# Reading a series of Fv mutations against a phage tail assembly chaperone

The target is a phage tail assembly chaperone: MKDLLNTSAALDDLLMDEDVLTNGRWIRPDPDRDLRILTKPLGDDYTDMQARLQRKAAQGFGGDTSRLPAAQKRQINAKCLIKHALVNVENCVIGGQELDFDAFCALIQEPRGQKLLGLAFIAANMATDADADELKEAEGN

The starting antibody Fv is: VH: QITLKESGPTLVKPTQTLTLTCTFSGFSDITNGFKASWIRQPPGKALEWLASIYSLDVKFYNPSLKSRLTVTKDTSKNQVVLTMTNMDPVDTATYYCARIERRNLDYWGQGTLVTVSS VL: DIQMTQSPSSLSTSVGDRVTITCRASQDISIYLAWYQQKPGKAPKLLIYDASNLQSGVASRFSGSGSGTDFTFTISSLQPEDVATYFCQQGDYTSFTFGQGTKLEIK

This is the structural model for those sequences.
């Protein structure tokens, strides 16, 4: 009976933390790497910007966003992440250099930065899901 | 404190290639945070961004000018170099280099006026 | 690309007056707008970053506000040394876009 009374608080983990919504949280998107990304959860601002940019890019296809090239979709996703989610990075070491946030954001917009963009997207989705601190999170959009 | 200085020719003939050098000096960490933009301003006109360069040689160019622009850096000399081909009188402007910090340009060189005329 | 439109293009007012300049982005840029001061013959100087943050060493009479597409720059009490052209700017790590500028003069 006592454990059943405590289950009324079981929904607390579904309530988004105000500090995380405003300031983000540090995520380690790949447990085999030291890379940490400070990111806000993906919210309406990200989704709205993504939809707007995709519609604009699809004007040459009669507005059919399913016909956008994959590279163009990735570029739109990078811009949306940088604008509305990503806040900082730590332990981003490439070629013997630690990249600051500016260089990280610049690099993920280049073709050779695709895998880092993938990790940034994973981190943002992990920040969205309060239970997604687990190492094996697959994310659909 | 960090300072930037543009150097290069002040007079260029049409069709020639302009090469400008931005030299960083001061006590900031130039090796890992070495990131700069080139901006120009025609006399009495608005600022126009030309090119940016970041760590790992990540580069971006103004799309309307990208076929004419090359930006490189030489960290051993603390320099960023802009090359602009096929100069025209409409390219007459003051050329600035500036340091990138986040989404902003927090330190600017004094600028160098480049005049393009016969 | 993103267009930045400033208003007004020029402004003439008196020492001690409050000055307001606006900047509108053609699309949502969140808070990522900067304001610069450019005196004649000089390079621009960063005053305000991220819409409202005062750059180190900048006088407290300067302020900024806004988010999304509409931004405001304010001088609370105009001083003679504030005669300059003021520019807004957005950046996204791939490019920078500047407003056309607002020339501020004293009557």
């Amino acid at each position: 009976m006592k454990d059943l009374l405590n289950t009324s608080a079981a929904l607390d983990d579904l309530l988004m933390d105000e500090d995380v919504l405003t300031n983000g949280r540090w995520i380690r998107p790949d447990p085999d790497r030291d890379l940490r990304i400070l990111t806000k959860p993906l919210g309406d601002d990200y989704t709205d910007m993504q939809a707007r940019l995709q519609r604009k890019a699809a004007q040459g296809f009669g507005g059919d966003t399913s016909r956008l090239p994959a590279a163009q979709k990735r570029q739109i996703n990078a811009k949306c992440l940088i604008k509305h989610a990503l806040v900082n990075v730590e332990n981003c070491v490439i070629g013997g250099q630690e990249l600051d946030f500016d260089a990280f954001c610049a690099l993920i917009q280049e073709p050779r930065g695709q895998k880092l963009l993938g990790l940034a997207f994973i981190a943002a989705n992990m920040a969205t899901d309060a239970d997604a601190d687990e190492l094996k999170e697959a994310e659909g959009n | 404190q960090i300072t930037l200085k543009e150097s290069g020719p002040t007079l260029v003939k049409p069709t020639q290639t302009l090469t400008l050098t931005c030299t960083f000096s001061g006590f900031s960490d130039i090796t890992n945070g070495f990131k700069a933009s080139w901006i120009r301003q025609p006399p009495g006109k608005a600022l126009e961004w030309l090119a940016s360069i970041y760590s790992l040689d990540v580069k971006f160019y103004n799309p309307s000018l990208k076929s004419r622009l090359t930006v490189t850096k030489d960290t051993s000399k603390n320099q960023v170099v802009l090359t602009m081909t096929n100069m025209d009188p409409v390219d007459t402007a003051t050329y600035y280099c500036a340091r990138i910090e986040r989404r902003n340009l927090d330190y600017w060189g004094q600028g160098t006026l480049v005049t393009v005329s016969s | 690309d993103i267009q930045m439109t400033q208003s007004p293009s020029s402004l003439s007012t008196s020492v001690g007056d409050r000055v307001t300049i606006t900047c509108r982005a053609s699309q949502d840029i969140s808070i990522y707008l900067a304001w610069y001061q450019q005196k004649p013959g000089k390079a621009p100087k960063l005053l305000i970053y991220d819409a409202s943050n005062l750059q180190s060493g900048v006088a407290s009479r300067f302020s900024g506000s806004g988010s999304g597409t509409d931004f405001t720059f304010t001088i609370s009490s105009l001083q003679p040394e504030d005669v300059a052209t003021y520019f807004c700017q957005q950046g996204d790590y791939t490019s920078f876009t500047f407003g056309q500028g607002t020339k501020l003069e004293i009557k």

Binder residues carry H: (heavy) or L: (light), and unprefixed residues belong to the target. Numbering is sequential along each chain, not an antibody scheme.

The site includes helical residues at Lys79 to His84 and Phe101 to Gln109, plus neighboring loops. Initially, H:Lys35 forms salt bridges with Asp100 and Asp102, CDR-H2 covers hydrophobic Ile94, Leu99, Ala106 and Leu107, and the light chain meets Ile82, Lys83 and Gln109. Every structure, gain, loss and neutral result here is computed rather than measured.

## Design 1: H:T31S and H:E101R

Following H:T31S and H:E101R, predicted binding is reduced. Position H:31 only grazes Gln97 with either side chain. In CDR-H3, H:Glu101 sits near the like-charged Asp102, but arginine hardly reaches that residue and makes no salt bridge. These contacts don't explain the drop, and the start remains the parent sequence.

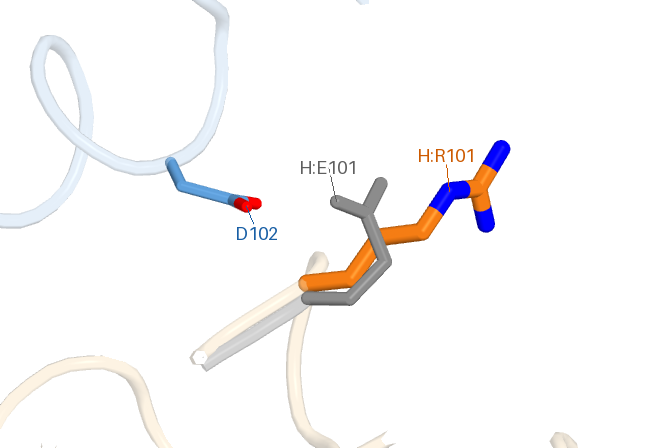
H:E101R beside Asp102, with the old side chain gray, the new one orange and the target blue. Throughout, dashed lines are the polar contacts of just the one model drawn; the text follows the consensus of the predictions, so the two can differ.

## Design 2: H:N104S

Per the model, H:N104S probably enhances recognition of the target. Neither residue at this CDR-H3 position holds a steady target contact, so the effect is presumably indirect. Hydrogen bonds appear from L:Asp28 to His84 and from L:Tyr93 to Asp102, while contacts with Val87 and Phe101 disappear. This becomes the parent sequence.

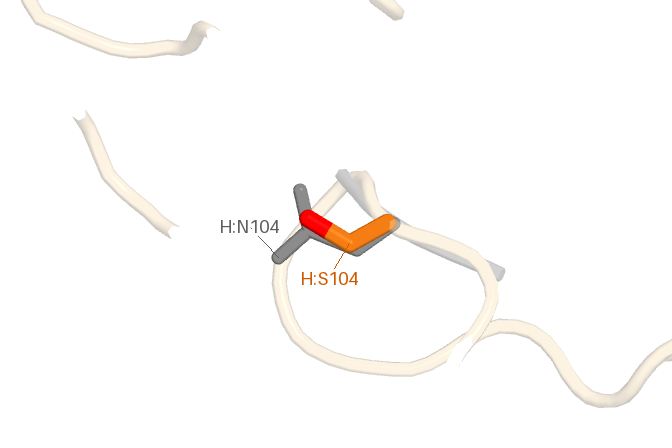
H:N104S, with no target residue near enough to draw.

## Design 3: H:Y54D and H:L56W

Relative to the parent sequence, H:Y54D with H:L56W is predicted to strongly disfavor complex formation. In CDR-H2, H:Tyr54 rests against Asp102 and Ala106, and H:Leu56 against Ile94 and Leu99. The mutant cannot be placed reliably. Charge repulsion near Asp102 or crowding by tryptophan could be responsible.

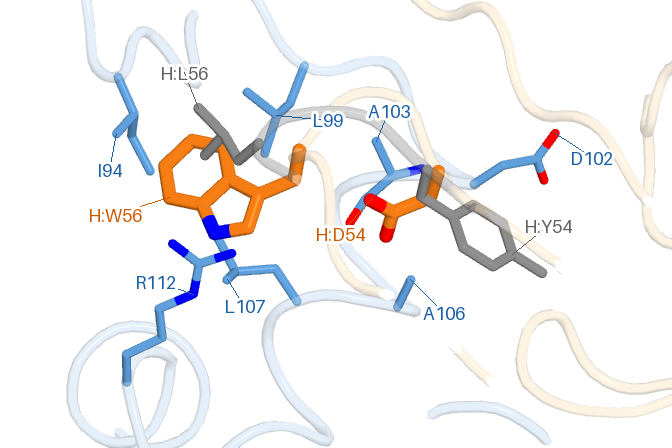
H:Y54D and H:L56W laid onto the parent pose, among residues including Ile94, Leu99 and Asp102.

## Design 4: L:Y93N

Following L:Y93N, modelled binding is greatly reduced. This CDR-L3 tyrosine lies against Ile82, Asp102, Cys105 and Ala106 and hydrogen-bonds to Asp102. Asparagine keeps no steady contact, probably because it is too short to span that surface. New light-chain salt bridges to Lys83 don't compensate.

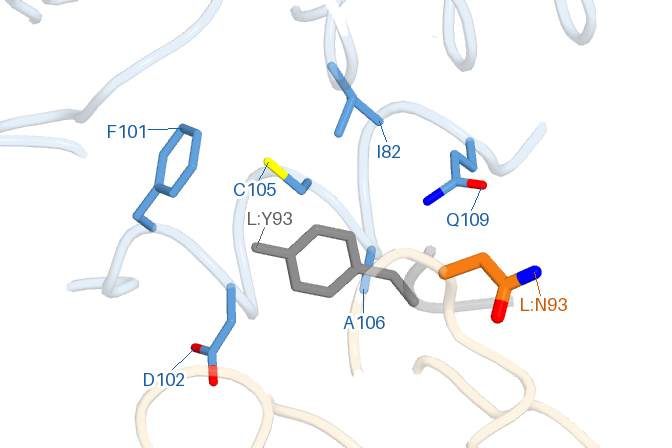
L:Y93N with surrounding residues including Ile82, Asp102 and Cys105.

## Design 5: H:Y54E

Per the model, H:Y54E probably impairs recognition severely, and no dependable complex emerges. Changing this tyrosine alone is therefore enough to do the damage. A plausible reading is that glutamate gives up the ring's packing against Asp102 and Ala106 while bringing negative charge to an acidic patch.

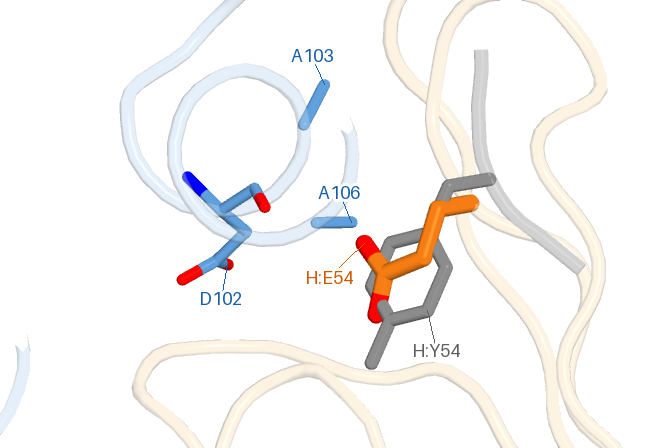
H:Y54E laid onto the parent pose beside Asp102, Ala103 and Ala106.

## Design 6: H:Y54W and L:T94A

Relative to the parent sequence, H:Y54W with L:T94A seems to strongly disfavor the modelled complex, leaving its geometry uncertain. Tryptophan is aromatic but may be too bulky beside Asp102 and Ala106. Alanine also trims a CDR-L3 side chain that touches Gln109, so the blame can't be assigned.

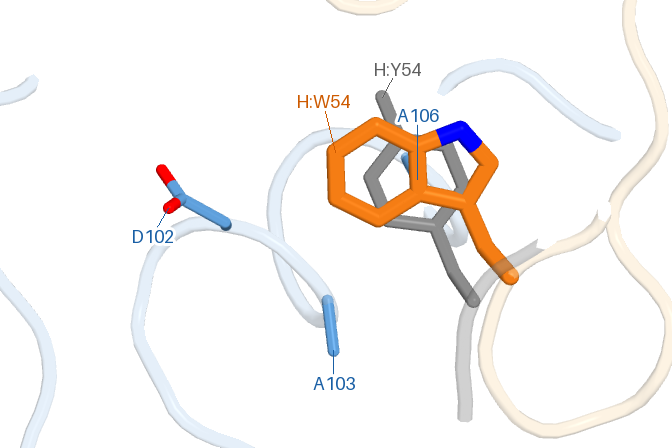
H:Y54W with Asp102, Ala103 and Ala106.

## Design 7: L:D28E and L:Y93H

Following L:D28E and L:Y93H, predicted binding falls sharply. In CDR-L1, the longer glutamate loses aspartate's hydrogen bond to His84. L:His93 still hydrogen-bonds to Asp102 and touches Cys105, but no longer covers Ile82 or Ala106. Keeping the Asp102 bond is evidently insufficient here, though either mutation could cause the loss.

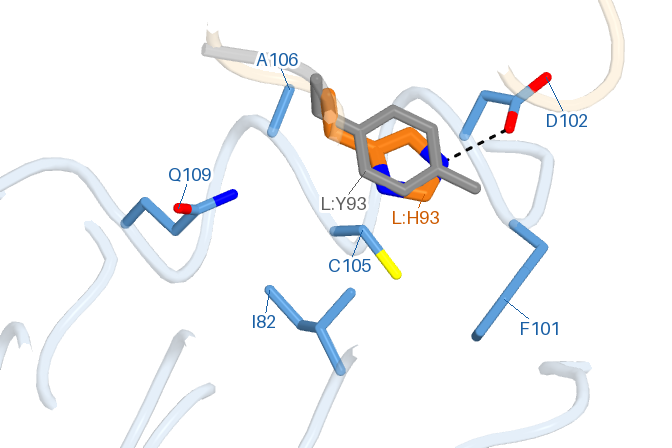
L:Y93H amid residues including Ile82, Asp102, Cys105 and Ala106.

## Design 8: H:R102F

Per the model, H:R102F probably impairs recognition. This CDR-H3 position keeps its backbone hydrogen bond to Asp102, and phenylalanine adds packing against Phe101, with further contacts appearing elsewhere. The aromatic pairing looks reasonable, and the contacts offer no explanation for the decline.

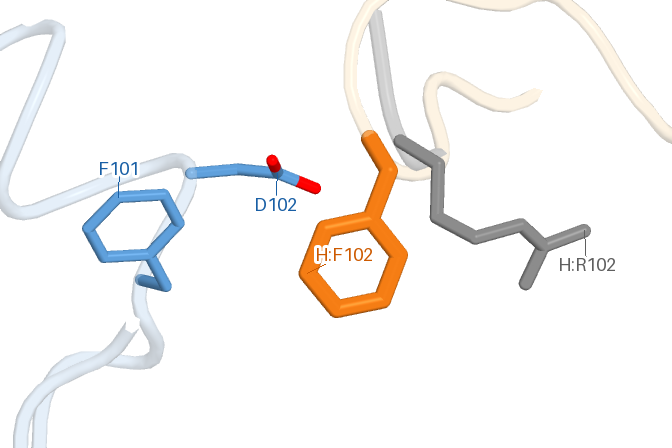
H:R102F next to Phe101 and Asp102.

## Design 9: H:Y54L

Relative to the parent sequence, H:Y54L is expected to strongly disfavor complex formation. No trustworthy docked arrangement results. Leucine adds no charge, so repulsion can't explain every loss at this position. More likely, the surface at Asp102 and Ala106 suits tyrosine's particular shape.

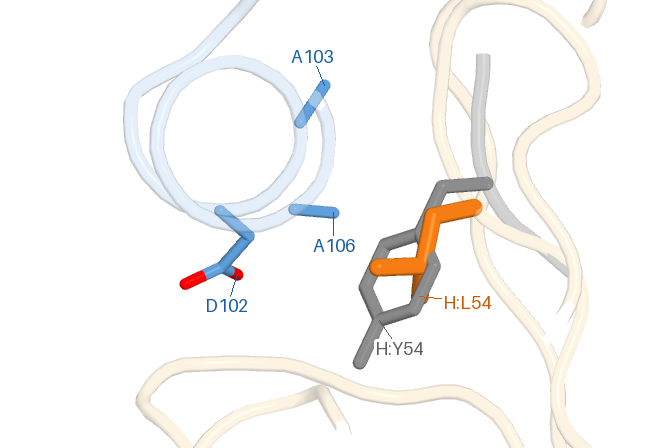
H:Y54L overlaid on the parent pose with Asp102, Ala103 and Ala106.

## Design 10: L:T94W

Following L:T94W, computed binding is much reduced. Tryptophan touches Gln109 as threonine does, but H:Phe60 loses Glu110 and H:Arg103 loses its hydrogen bond to the Ile82 backbone. The large ring may unsettle the wider interface, despite a new salt bridge between L:Asp92 and Lys83.

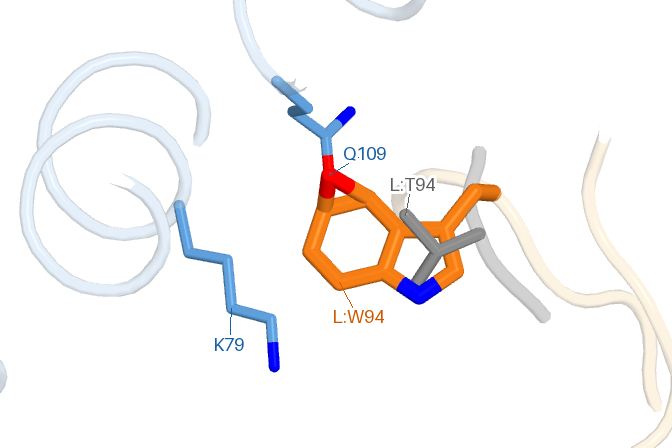
L:T94W with Lys79 and Gln109.

## Design 11: L:Y32D and L:T94S

Per the model, L:Y32D with L:T94S probably enhances recognition. In CDR-L1, aspartate keeps tyrosine's packing against Lys83 and adds a salt bridge. L:Ser94 trades threonine's packing against Gln109 for hydrogen bonds to Lys79 and Gln109. L:Ser30 and L:Gly91 also gain hydrogen bonds to Lys83. Both mutations plausibly suit this basic, polar patch, but neither is tested alone. Both join the parent sequence.

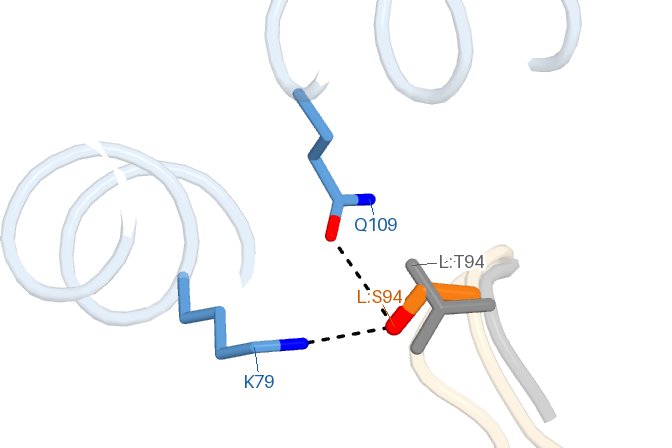
L:T94S with Lys79 and Gln109.

## Design 12: H:R103L

Relative to the parent sequence, H:R103L seems to favor complex formation in the model. By now this CDR-H3 arginine only skims Ile82, Phe101 and Asp102, and leucine merely brushes Lys83. Removing positive charge near that lysine might help, but no new contact accounts for the gain. The mutation is carried forward.

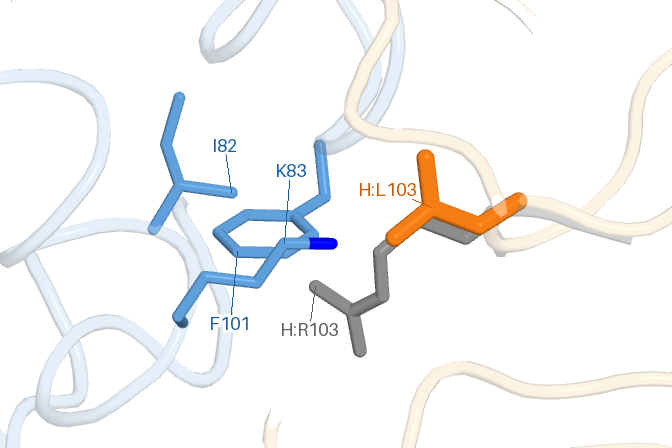
H:R103L near Ile82, Lys83 and Phe101.

## Design 13: L:D28L and L:Y93L

Following L:D28L and L:Y93L, predicted binding drops steeply, with no reliable placement of the Fv. In the parent sequence, L:Asp28 forms a salt bridge with Arg52 and a hydrogen bond with His84, while L:Tyr93 hydrogen-bonds to Asp102. Leucine side chains can supply none of these, so both mutations are suspects.

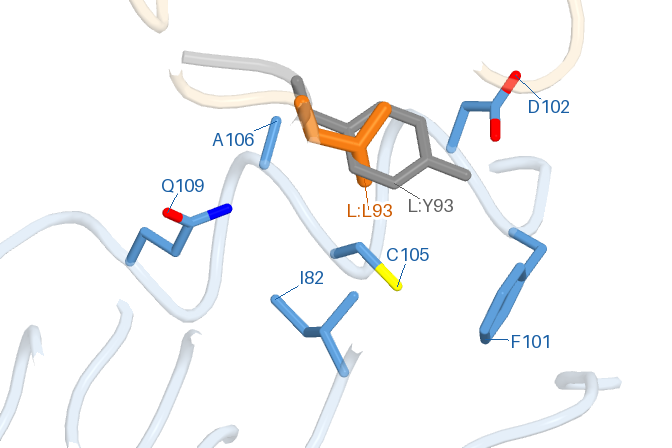
L:Y93L among residues including Ile82, Asp102 and Cys105.

## Design 14: H:D57L

Per the model, H:D57L probably impairs recognition badly. The CDR-H2 aspartate has only marginal contact with Arg112. With leucine, the binder shifts: H:Leu57 takes over the Ile94 packing and the backbone hydrogen bond to Arg112 from H:Leu56, which also loses Leu99. The added hydrophobic residue apparently displaces its neighbor.

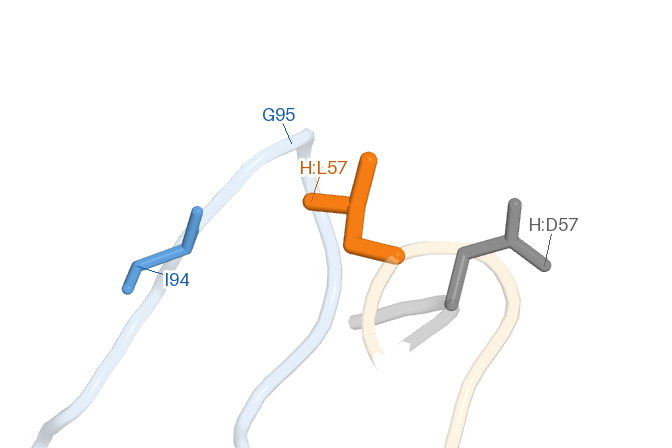
H:D57L by Ile94 and Gly95, with the old binder laid onto the new pose.

## Design 15: H:S55Y and H:F60V

Relative to the parent sequence, H:S55Y with H:F60V is predicted to strongly disfavor complex formation. In CDR-H2, tyrosine replaces a loosely engaged serine and reaches Asp100. Valine, however, gives up phenylalanine's packing against Ala106 and Glu110, and H:Val58 loses Glu110 too. Lost coverage, added bulk or both may matter.

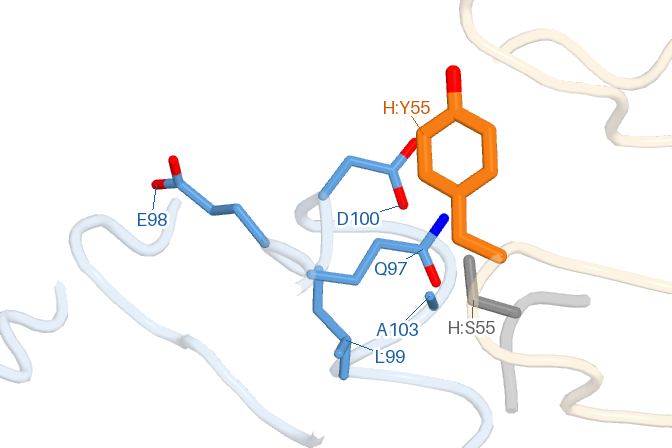
H:S55Y with nearby residues including Gln97, Leu99 and Asp100.

## Design 16: H:S55N

Following H:S55N, predicted binding is essentially unaltered. Asparagine hydrogen-bonds to Gln97 and nestles against Leu99 and Ala103, all of which serine only grazes. Meanwhile H:Tyr54 loses Ala103 and H:Phe60 loses Glu110, so the changes may cancel. The parent sequence keeps serine.

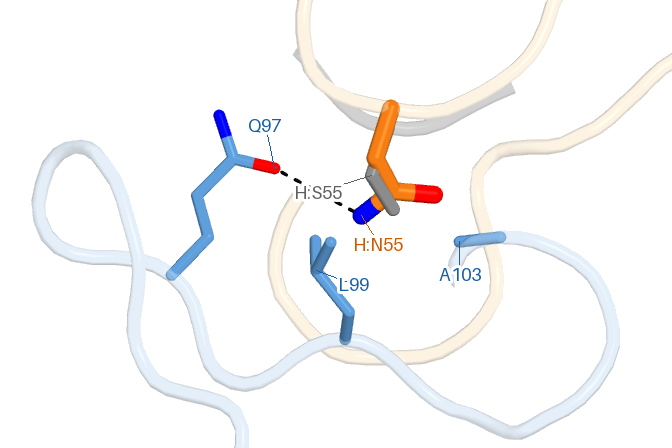
H:S55N with Gln97, Leu99 and Ala103.

## Design 17: H:Y54M and H:V58W

Per the model, H:Y54M with H:V58W probably impairs recognition severely. In the parent sequence, H:Tyr54 now sits against Ala103 and Ala106, and H:Val58 against Ala106, Leu107 and Glu110. The mutant has no well-defined bound position. Losing one ring and forcing in another could each spoil the fit.

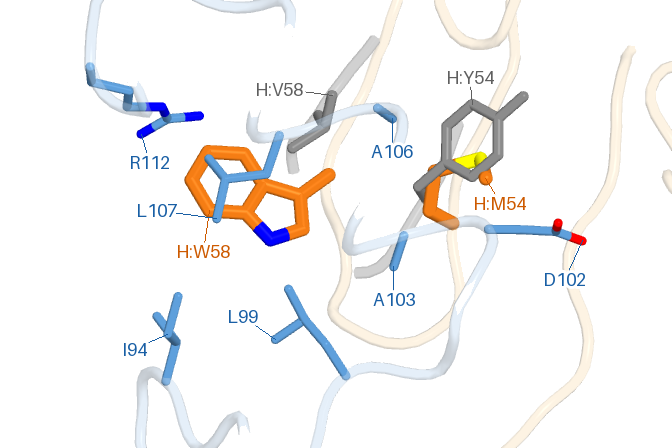
H:Y54M and H:V58W with residues including Ala103, Ala106 and Leu107.

## What the predictions favor

Design 12 is the best overall, with far better predicted binding than the start. It carries H:R103L, H:N104S, L:Y32D and L:T94S: VH: QITLKESGPTLVKPTQTLTLTCTFSGFSDITNGFKASWIRQPPGKALEWLASIYSLDVKFYNPSLKSRLTVTKDTSKNQVVLTMTNMDPVDTATYYCARIERLSLDYWGQGTLVTVSS VL: DIQMTQSPSSLSTSVGDRVTITCRASQDISIDLAWYQQKPGKAPKLLIYDASNLQSGVASRFSGSGSGTDFTFTISSLQPEDVATYFCQQGDYSSFTFGQGTKLEIK

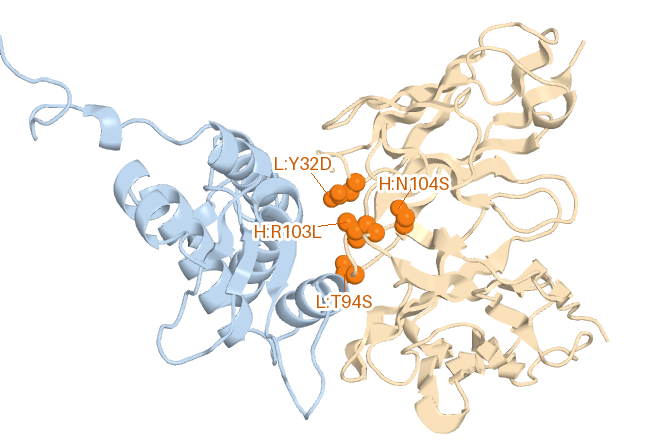
The final complex, with the target pale blue, the binder pale orange and side chains that differ from the start as orange spheres.

The predictions favor tyrosines at H:54 and L:93, both against the helix bearing Asp102 and Ala106. Every design replacing either fares far worse, including the single mutants. Around them, the best design retains hydrophobic H:Leu56, H:Val58 and H:Phe60, with H:Lys35 pairing with Asp100 and Asp102, although none of these is tested alone.

Toward Arg52, Lys79 and Lys83, the favored light chain is acidic and polar, with aspartates at L:28, L:32 and L:92 and a small serine at L:94. In CDR-H3, the model prefers arginine over phenylalanine at H:102, along with leucine at H:103 and serine at H:104, for reasons the contacts leave unclear.

The predictions argue against replacing either key tyrosine, putting a bulky ring at L:94, or swapping H:Asp57 for a hydrophobic residue that can compete with H:Leu56.